Engineer: The target is isoaspartyl peptidase from Eubacteriales.

Target sequence: MEHKNYIARKRARFDSVSGPVNIPYGTPLQVEGDFLCLDGKPLCYPESQTSLDFFSQNDDGNGLQRGKLVGAILSKLEKRDKNHQNRWNKVWADPLCQRYRRAEHEEHWIWNPDFFSAPVLDLRRIAALVEV

Starting antibody Fv, numbered sequentially along each chain: VH: QVQLVQSGAEVKKPGASVKVSCKASGYTFTDHDMHWVRQAPGQGLEWMGRIDPKNGVTKYAPRLQDRVTMTRDTSTSTVYMELSSLRSEDTAVYYCARLSLYFPVYWGQGTTVTVSS VL: DVVMTQSPLSLPVTLGQPASISCKSSQSLVTSYGYTLLNWFQQRPGQSPRRLIYEASNLDSGVPDRFSGSGSGTDFTLKISRVEAEDVGVYYCMQSFYSPPTFGQGTRLEIK

Folding the sequences together gives this model.
Amino acid sequence: MEHKNYIARKRARFDSVSGPVNIPYGTPLQVEGDFLCLDGKPLCYPESQTSLDFFSQNDDGNGLQRGKLVGAILSKLEKRDKNHQNRWNKVWADPLCQRYRRAEHEEHWIWNPDFFSAPVLDLRRIAALVEV
Amino acid sequence: QVQLVQSGAEVKKPGASVKVSCKASGYTFTDHDMHWVRQAPGQGLEWMGRIDPKNGVTKYAPRLQDRVTMTRDTSTSTVYMELSSLRSEDTAVYYCARLSLYFPVYWGQGTTVTVSS
Amino acid sequence: DVVMTQSPLSLPVTLGQPASISCKSSQSLVTSYGYTLLNWFQQRPGQSPRRLIYEASNLDSGVPDRFSGSGSGTDFTLKISRVEAEDVGVYYCMQSFYSPPTFGQGTRLEIK
Repeated sequence: MEHKNYIARKRARFDSVSGPVNIPYGTPLQVEGDFLCLDGKPLCYPESQTSLDFFSQNDDGNGLQRGKLVGAILSKLEKRDKNHQNRWNKVWADPLCQRYRRAEHEEHWIWNPDFFSAPVLDLRRIAALVEV
Repeated sequence: QVQLVQSGAEVKKPGASVKVSCKASGYTFTDHDMHWVRQAPGQGLEWMGRIDPKNGVTKYAPRLQDRVTMTRDTSTSTVYMELSSLRSEDTAVYYCARLSLYFPVYWGQGTTVTVSS
Repeated sequence: DVVMTQSPLSLPVTLGQPASISCKSSQSLVTSYGYTLLNWFQQRPGQSPRRLIYEASNLDSGVPDRFSGSGSGTDFTLKISRVEAEDVGVYYCMQSFYSPPTFGQGTRLEIK
């Protein structure tokens, strides 16, 4: 079965003849026909590198809820206040968060855990950890 | 100026393979999918497949998927289409095309492939 | 596969007169929000195809405004308001909504 539901796992920008299209974190997308669509507007093929770069499959039907939770978690982690490093230290030390770290050779894993692959239950626990 | 320049005409026997090249210039090669479309003599157009030049991922027409292979070389901005187990009905002009929903479309000049015994 | 059916298949037209080409698809080509994945192509004698219309009604860059497209769902029309000599060729509709993309049989436009 091909995947029908997707979610934006980071901000995406698409160029077109009519100007850029900006897609916030957690935005749901659906496959219609051969295309990954935003509110019925075709953007790209689901198998394209653009899709792989910006969107995650969301076949469990919880994509909007997961997207909102991931967006809140990342927004909290990115907040530049006195507790910024402490929140990241909590994430890096927590065994549940470690389940979603990227491969060691990928330098971006330190700053961008793969929370978009996490189920809602795990995301709720991570959100509580960083005080969302 | 966007150009798609294809390799020259080919004459093949049934059972052989053919590999047609399409060199792109005038745009960022990896930003746009490349499609292959063929046209038998006096006939209409048939879509064969597409390739994403960034990662090499392909999608083929189901009717041809067992015999067609598309690849690309990003260092030369070139895509390739190989069709194997050739039959007389594969005689056609083969086009590469940069097809797009929202961007300008360009076609190569076409490559005639003749399959005869 | 989605079947695209054009009519007429042959279209002789007097210079300066209008022309109309019909295209019907075996399935709706419209997304949930109303985007229609139908294109029209022109192939002049001895040349590669050229896109005229995308999304059923949007004129591609550099295409004269005497060309227009209309329709939604399964029924589509390409119109030329005043045929010129350079319009001789074969016209194809193409759906790109479902894999594989498919073309109509073509309509050969000729000057009487």

Analyst: All structures and changes in binding discussed here come from computation, not measurement.

Engineer: What does VL Y35R, in CDR-L1, do?

Analyst: It ranks worse than its parent, the starting design. VL Tyr35 rests against the target's Gly40, Lys41 and Pro42, whereas arginine only grazes target Ser18. VH Tyr102 also loses its hydrogen bond to the target's Pro42 backbone. A positive charge may be unwelcome beside target Lys41.

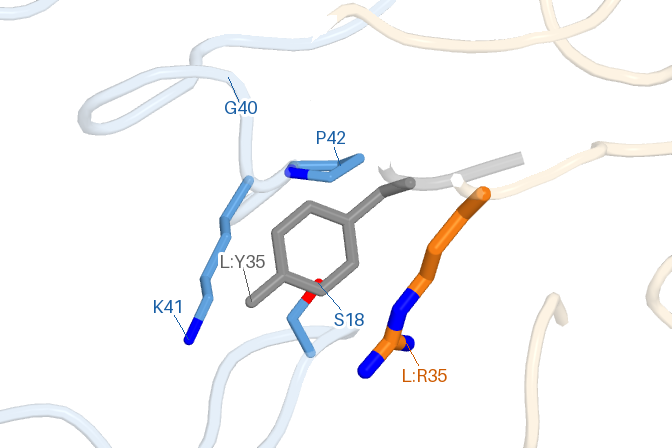
VL Y35R near target Ser18, Gly40, Lys41 and Pro42, with the old side chain gray, the new one orange and target residues blue. Only one of the repeated predictions is pictured each time, with dashes for its possible hydrogen bonds; the text counts only contacts that most of the models share.

Engineer: And VH N55H, in CDR-H2?

Analyst: That is a poorer predicted binder. Asparagine contacts and hydrogen-bonds to Gln49, in a target helix. The larger ring may not reproduce that bond, but the candidate cannot be placed reliably enough to tell.

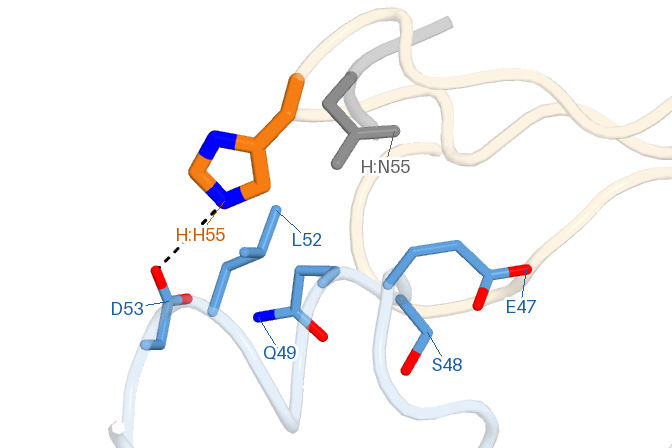
VH N55H beside target Gln49 and its neighbours.

Engineer: How about VL S32E and Y33F in CDR-L1, with VL Y98R in CDR-L3?

Analyst: Together they rank worse. In the parent, VL Ser32 hydrogen-bonds to target Glu32 through both backbone and side chain, while VL Tyr33 and Tyr98 lie against target Gly40 and Gly33, respectively. Facing glutamates could repel, but the new pose is uncertain and no edit is isolated.

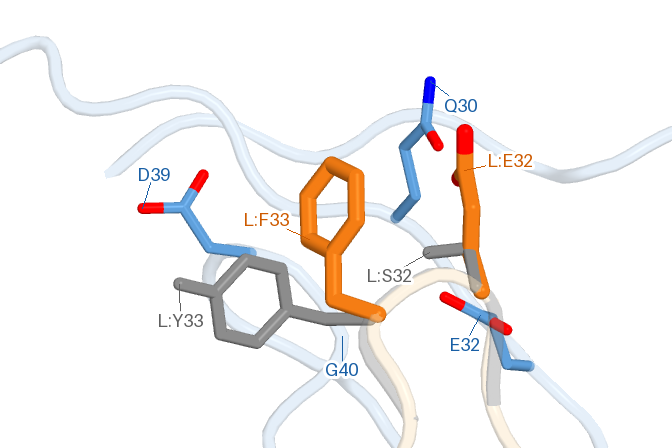
VL S32E and Y33F near target Gln30, Glu32, Asp39 and Gly40.

Engineer: What comes of VL F97N, in CDR-L3?

Analyst: A far poorer predicted binder. VL Phe97 covers target Glu32 and Gly33, and its backbone hydrogen-bonds to that of target Asp34. Asparagine yields no dependable pose. It could form the same backbone bond in principle, so the ring's broad surface is probably what is missed.

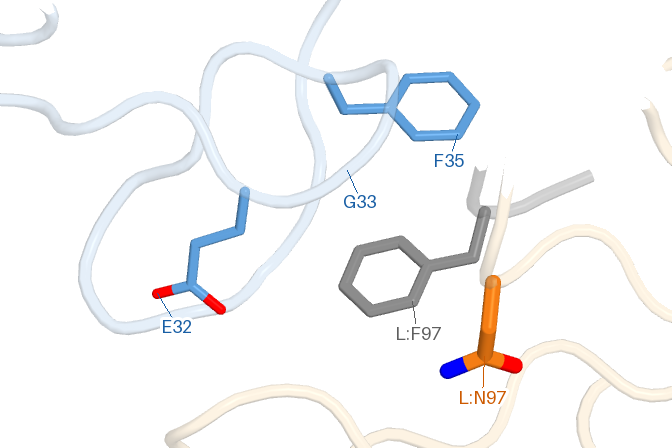
VL F97N near target Glu32, Gly33 and Phe35.

Engineer: Suppose the edit is VH K59E, in CDR-H2.

Analyst: The candidate ranks far worse. Lysine forms a salt bridge with target Asp34, and reversing its charge likely turns attraction into repulsion, though the new arrangement is unresolved.

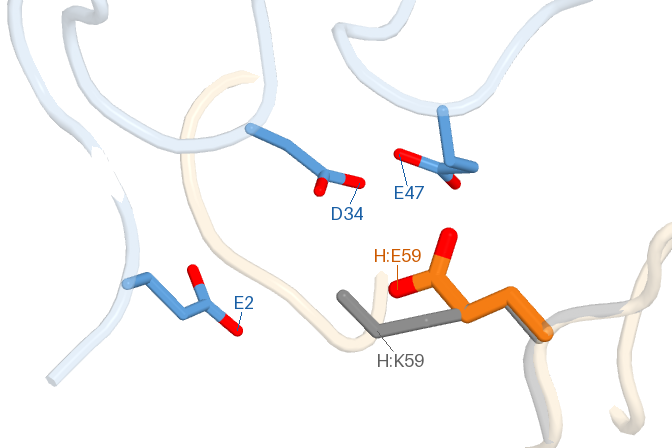
VH K59E laid onto the parent's pose, near target Glu2, Asp34 and Glu47.

Engineer: What about VH Y102T, in CDR-H3?

Analyst: It is a better predicted binder and becomes the parent. Threonine keeps tyrosine's contact with target Val17 but gives up the hydrogen bond to the target's Pro42 backbone, and VL Tyr35 loses touch with target Gly40. A compact side chain may fit more easily here, but the contacts alone do not explain the gain.

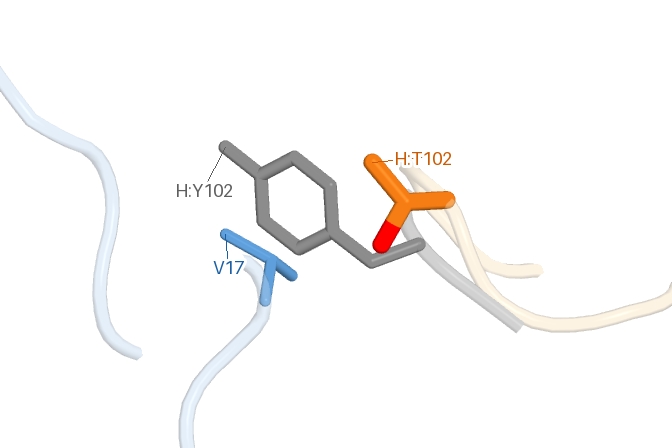
VH Y102T beside target Val17, with the old binder laid onto the new pose.

Engineer: On that parent, how does VL Y98R fare alone?

Analyst: It ranks worse. Tyrosine sits against target Gly33, while arginine only brushes that glycine and the adjacent Asp34, forming no salt bridge. Glycine leaves the backbone exposed, which may suit a flat ring better than a flexible, charged chain.

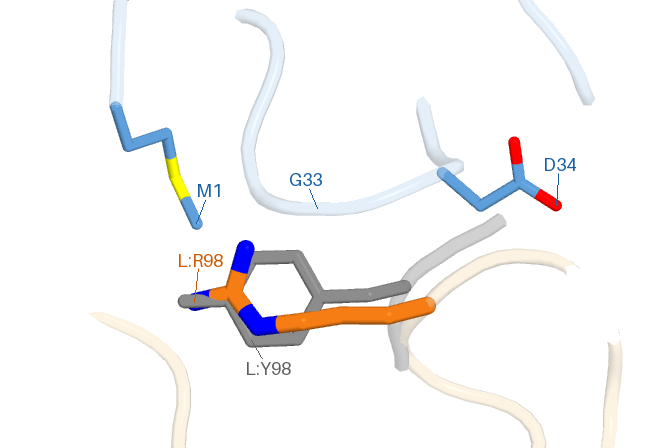
VL Y98R near target Met1, Gly33 and Asp34.

Engineer: And VL Y98R combined with neighbouring VL S99R and with VH D33Y, in CDR-H1?

Analyst: That combination is a far poorer predicted binder. In the parent, VL Tyr98 meets target Gly33, VL Ser99 meets target Asp34, and VH Asp33 meets target Tyr45. No trustworthy pose shows what replaces these contacts. VL Y98R is unfavorable alone, but the further drop cannot be assigned to either other edit.

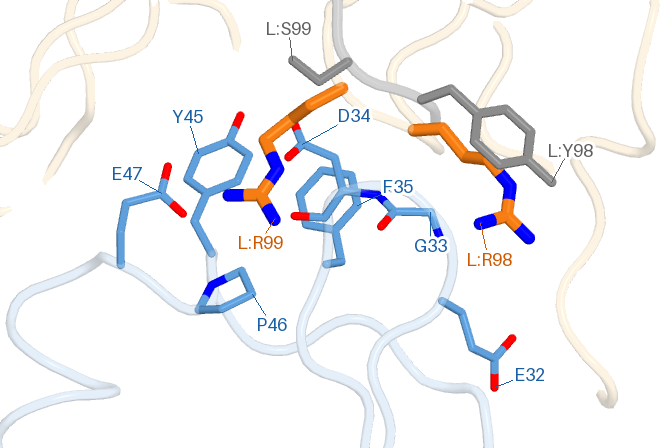
VL S99R and Y98R laid onto the parent's pose, near target Gly33, Asp34, Tyr45 and Glu47.

Engineer: Take VH D52E in CDR-H2, VL Y33F in CDR-L1 and VL S96T in CDR-L3.

Analyst: This candidate ranks worse. VH Glu52 retains the hydrogen bond to the target's Gln49 backbone and adds contact with target Ser48 and Gln49. At VL position 33, the ring moves from target Gly40 and Lys41 to Asp39 and Gly40. VL position 96 skims target Phe35 either way. Elsewhere, VH Asp33 loses target Tyr45 and VH Val57 loses target Glu47. The longer glutamate might displace its neighbours, though the edits' effects cannot be separated.

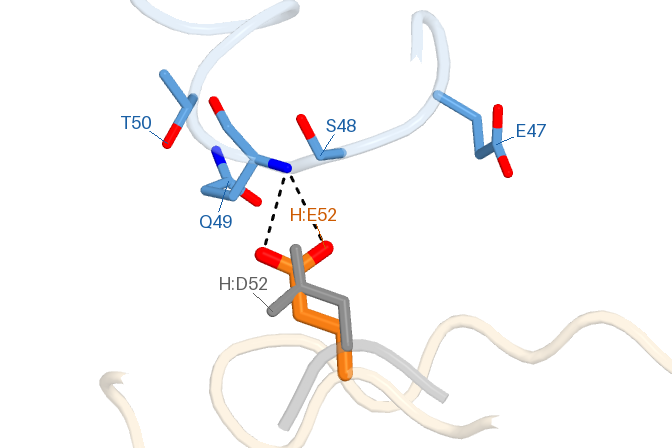
VH D52E near target Glu47, Ser48, Gln49 and Thr50.

Engineer: What happens with VH R50K and N55D in CDR-H2, plus VL S99T?

Analyst: They rank far worse. VH Arg50 forms salt bridges with target Asp34 and Glu47 and leans on target Tyr45. VH Asn55 hydrogen-bonds to target Gln49 and, through its own backbone, to target His105, while VL Ser99 touches target Asp34. Lysine keeps the charge but may not span both acids as arginine does. With combined edits and no reliable pose, that remains a guess.

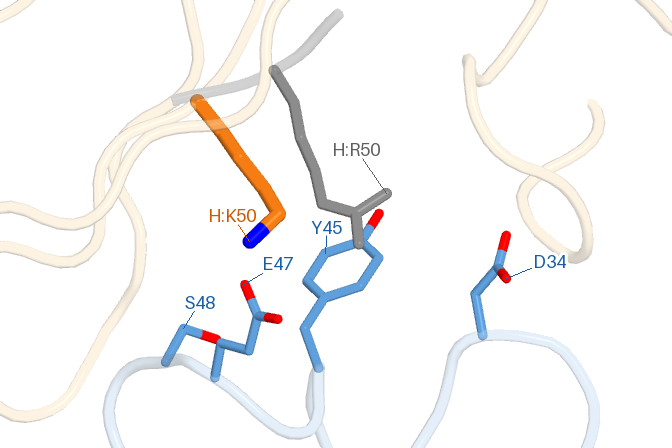
VH R50K near target Asp34, Tyr45, Glu47 and Ser48.

Engineer: How does VH F103L, in CDR-H3, compare?

Analyst: It is a poorer predicted binder. Phenylalanine reaches target Val17, but leucine makes no consistent contact with the target. Reach seems to matter here as well as hydrophobicity.

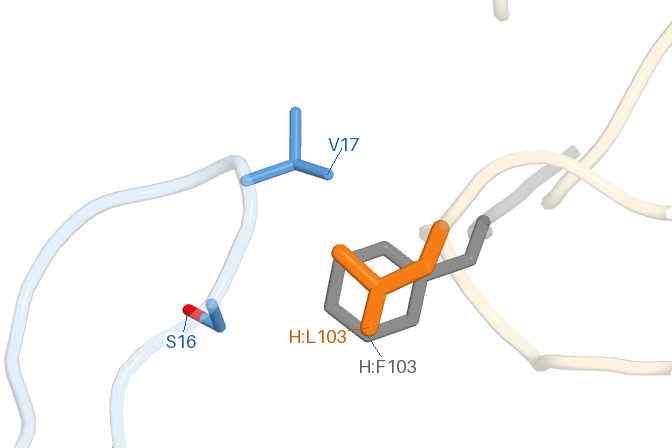
VH F103L near target Ser16 and Val17.

Engineer: And VL Y33L?

Analyst: Leucine ranks worse there. Tyrosine lies across target Gly40 and Lys41, while leucine keeps only the glycine. The longer aromatic side chain presumably covers this stretch more fully.

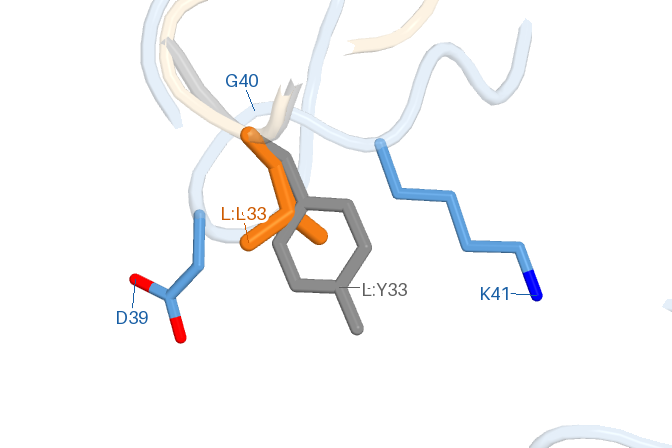
VL Y33L near target Asp39, Gly40 and Lys41.

Engineer: What does VH N55H do on the current parent?

Analyst: Again it gives a poorer predicted binder. Histidine still touches target Gln49, but the hydrogen bonds to that residue and target His105 disappear. The pose shifts, bringing VH His35, Asp52 and Phe103 against target Tyr45, Ser48 and Asp15, respectively. The added contacts apparently do not make up for the lost bonds.

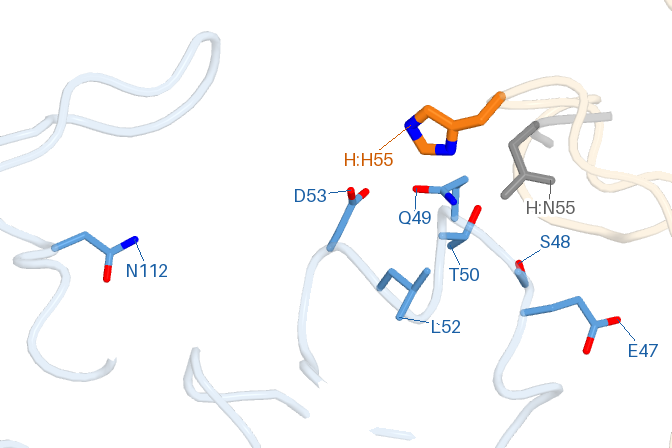
VH N55H near target Glu47, Ser48, Gln49 and surrounding residues.

Engineer: What about VH R50H?

Analyst: It ranks far worse. Histidine is shorter than arginine and mostly neutral, so it is unlikely to sustain the salt bridges to target Asp34 and Glu47. The modelled complex is too uncertain to show its contacts.

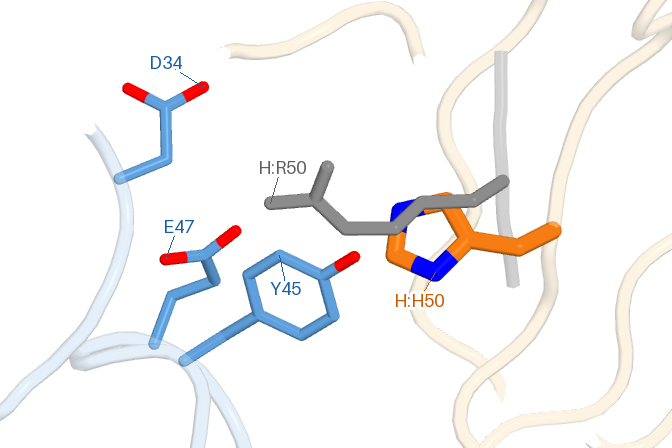
VH R50H near target Asp34, Tyr45 and Glu47.

Engineer: And a hydrophobic residue there, VH R50I?

Analyst: Also a far poorer predicted binder, with no clear placement on the target. Isoleucine might offer target Tyr45 a nonpolar surface, but it cannot pair with the acids. The replacements at this position all suggest a need for arginine's reach and broad charged tip.

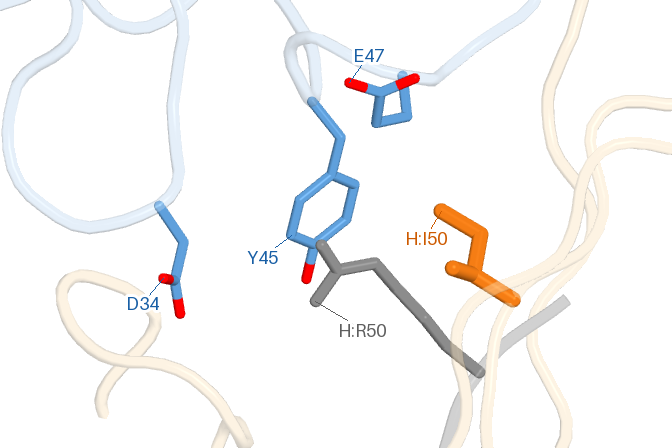
VH R50I near target Asp34, Tyr45 and Glu47.

Engineer: How about VH D33Y in CDR-H1, VH S100D in CDR-H3 and VL Y35L in CDR-L1?

Analyst: This candidate ranks better, and all three edits carry into the new parent. VH Tyr33 keeps aspartate's contact with target Tyr45 and also reaches target Ser48. VH position 100 has no stable target contact before or after. VL Leu35 only skims target Ser18, Lys41 and Pro42, where tyrosine rests against the latter two.

Elsewhere, VH Leu101 gains contact with target Val17 and VH Thr102 hydrogen-bonds to that valine's backbone, while VL Thr31 no longer nestles against target Gly40. Closer VH contact may outweigh looser VL contact, but no single edit can take the credit. VH D33Y also appears in an earlier candidate that ranks far worse, so the accompanying edits matter.

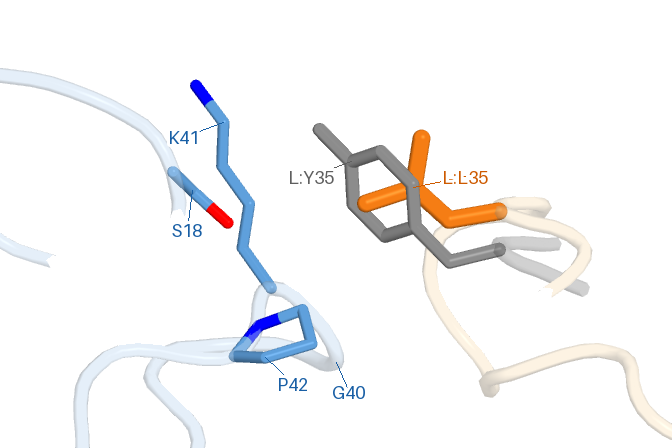
VL Y35L near target Ser18, Gly40, Lys41 and Pro42.

Engineer: From there, what does VH F103Y do?

Analyst: It ranks about the same, so the parent stays. Phenylalanine now only brushes target Ser16 and Val17, and tyrosine is similarly light on target Ser16 and Gly19. The added hydroxyl seems to find no useful partner.

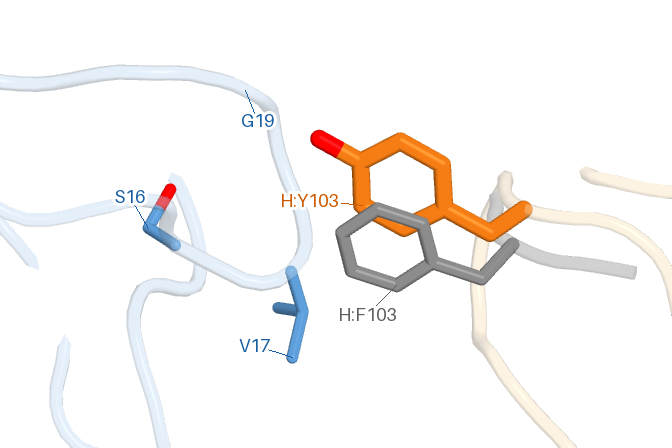
VH F103Y near target Ser16, Val17 and Gly19.

Engineer: Which design comes out best overall?

Analyst: The one carrying VH D33Y, S100D and Y102T with VL Y35L. It ranks far better than the start, and its interface is predicted with moderate confidence.

Final design: VH: QVQLVQSGAEVKKPGASVKVSCKASGYTFTDHYMHWVRQAPGQGLEWMGRIDPKNGVTKYAPRLQDRVTMTRDTSTSTVYMELSSLRSEDTAVYYCARLDLTFPVYWGQGTTVTVSS VL: DVVMTQSPLSLPVTLGQPASISCKSSQSLVTSYGLTLLNWFQQRPGQSPRRLIYEASNLDSGVPDRFSGSGSGTDFTLKISRVEAEDVGVYYCMQSFYSPPTFGQGTRLEIK

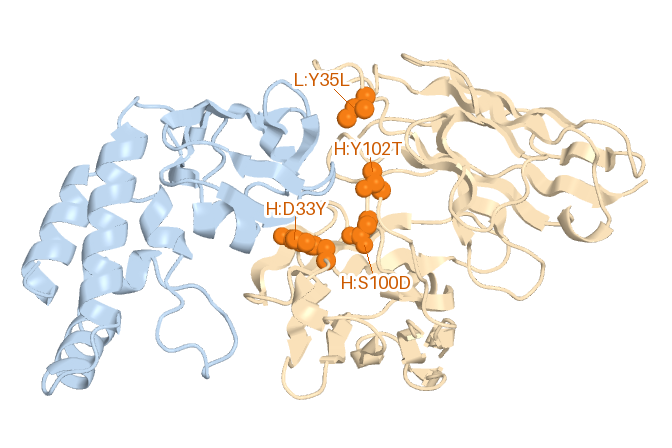
The final complex, with the target pale blue, the binder pale orange and side chains that differ from the start as orange spheres.

Engineer: So what does this target want from a binder?

Analyst: The predictions favor precisely placed positive charge: VH Arg50 between target Asp34 and Glu47, and VH Lys59 beside target Asp34. They favor aromatic rings over the target's loop glycines, with VL Phe97 and Tyr98 at target Gly33 and VL Tyr33 at target Gly40. Short polar residues supply hydrogen bonds, from VH Asp52 and Asn55 to target Gln49 and from VL Ser32 to target Glu32, though only the asparagine is examined alone.

Near target Val17, they prefer threonine to tyrosine at VH position 102, and an aromatic ring to leucine at VH position 103. VH Tyr33, VH Asp100 and VL Leu35 are supported only as a set.

They weigh most heavily against replacing VH Arg50, reversing the charge of VH Lys59 or trading VL Phe97 for asparagine. They also disfavor histidine at VH position 55, leucine at VL position 33, and arginine at VL position 35 or 98.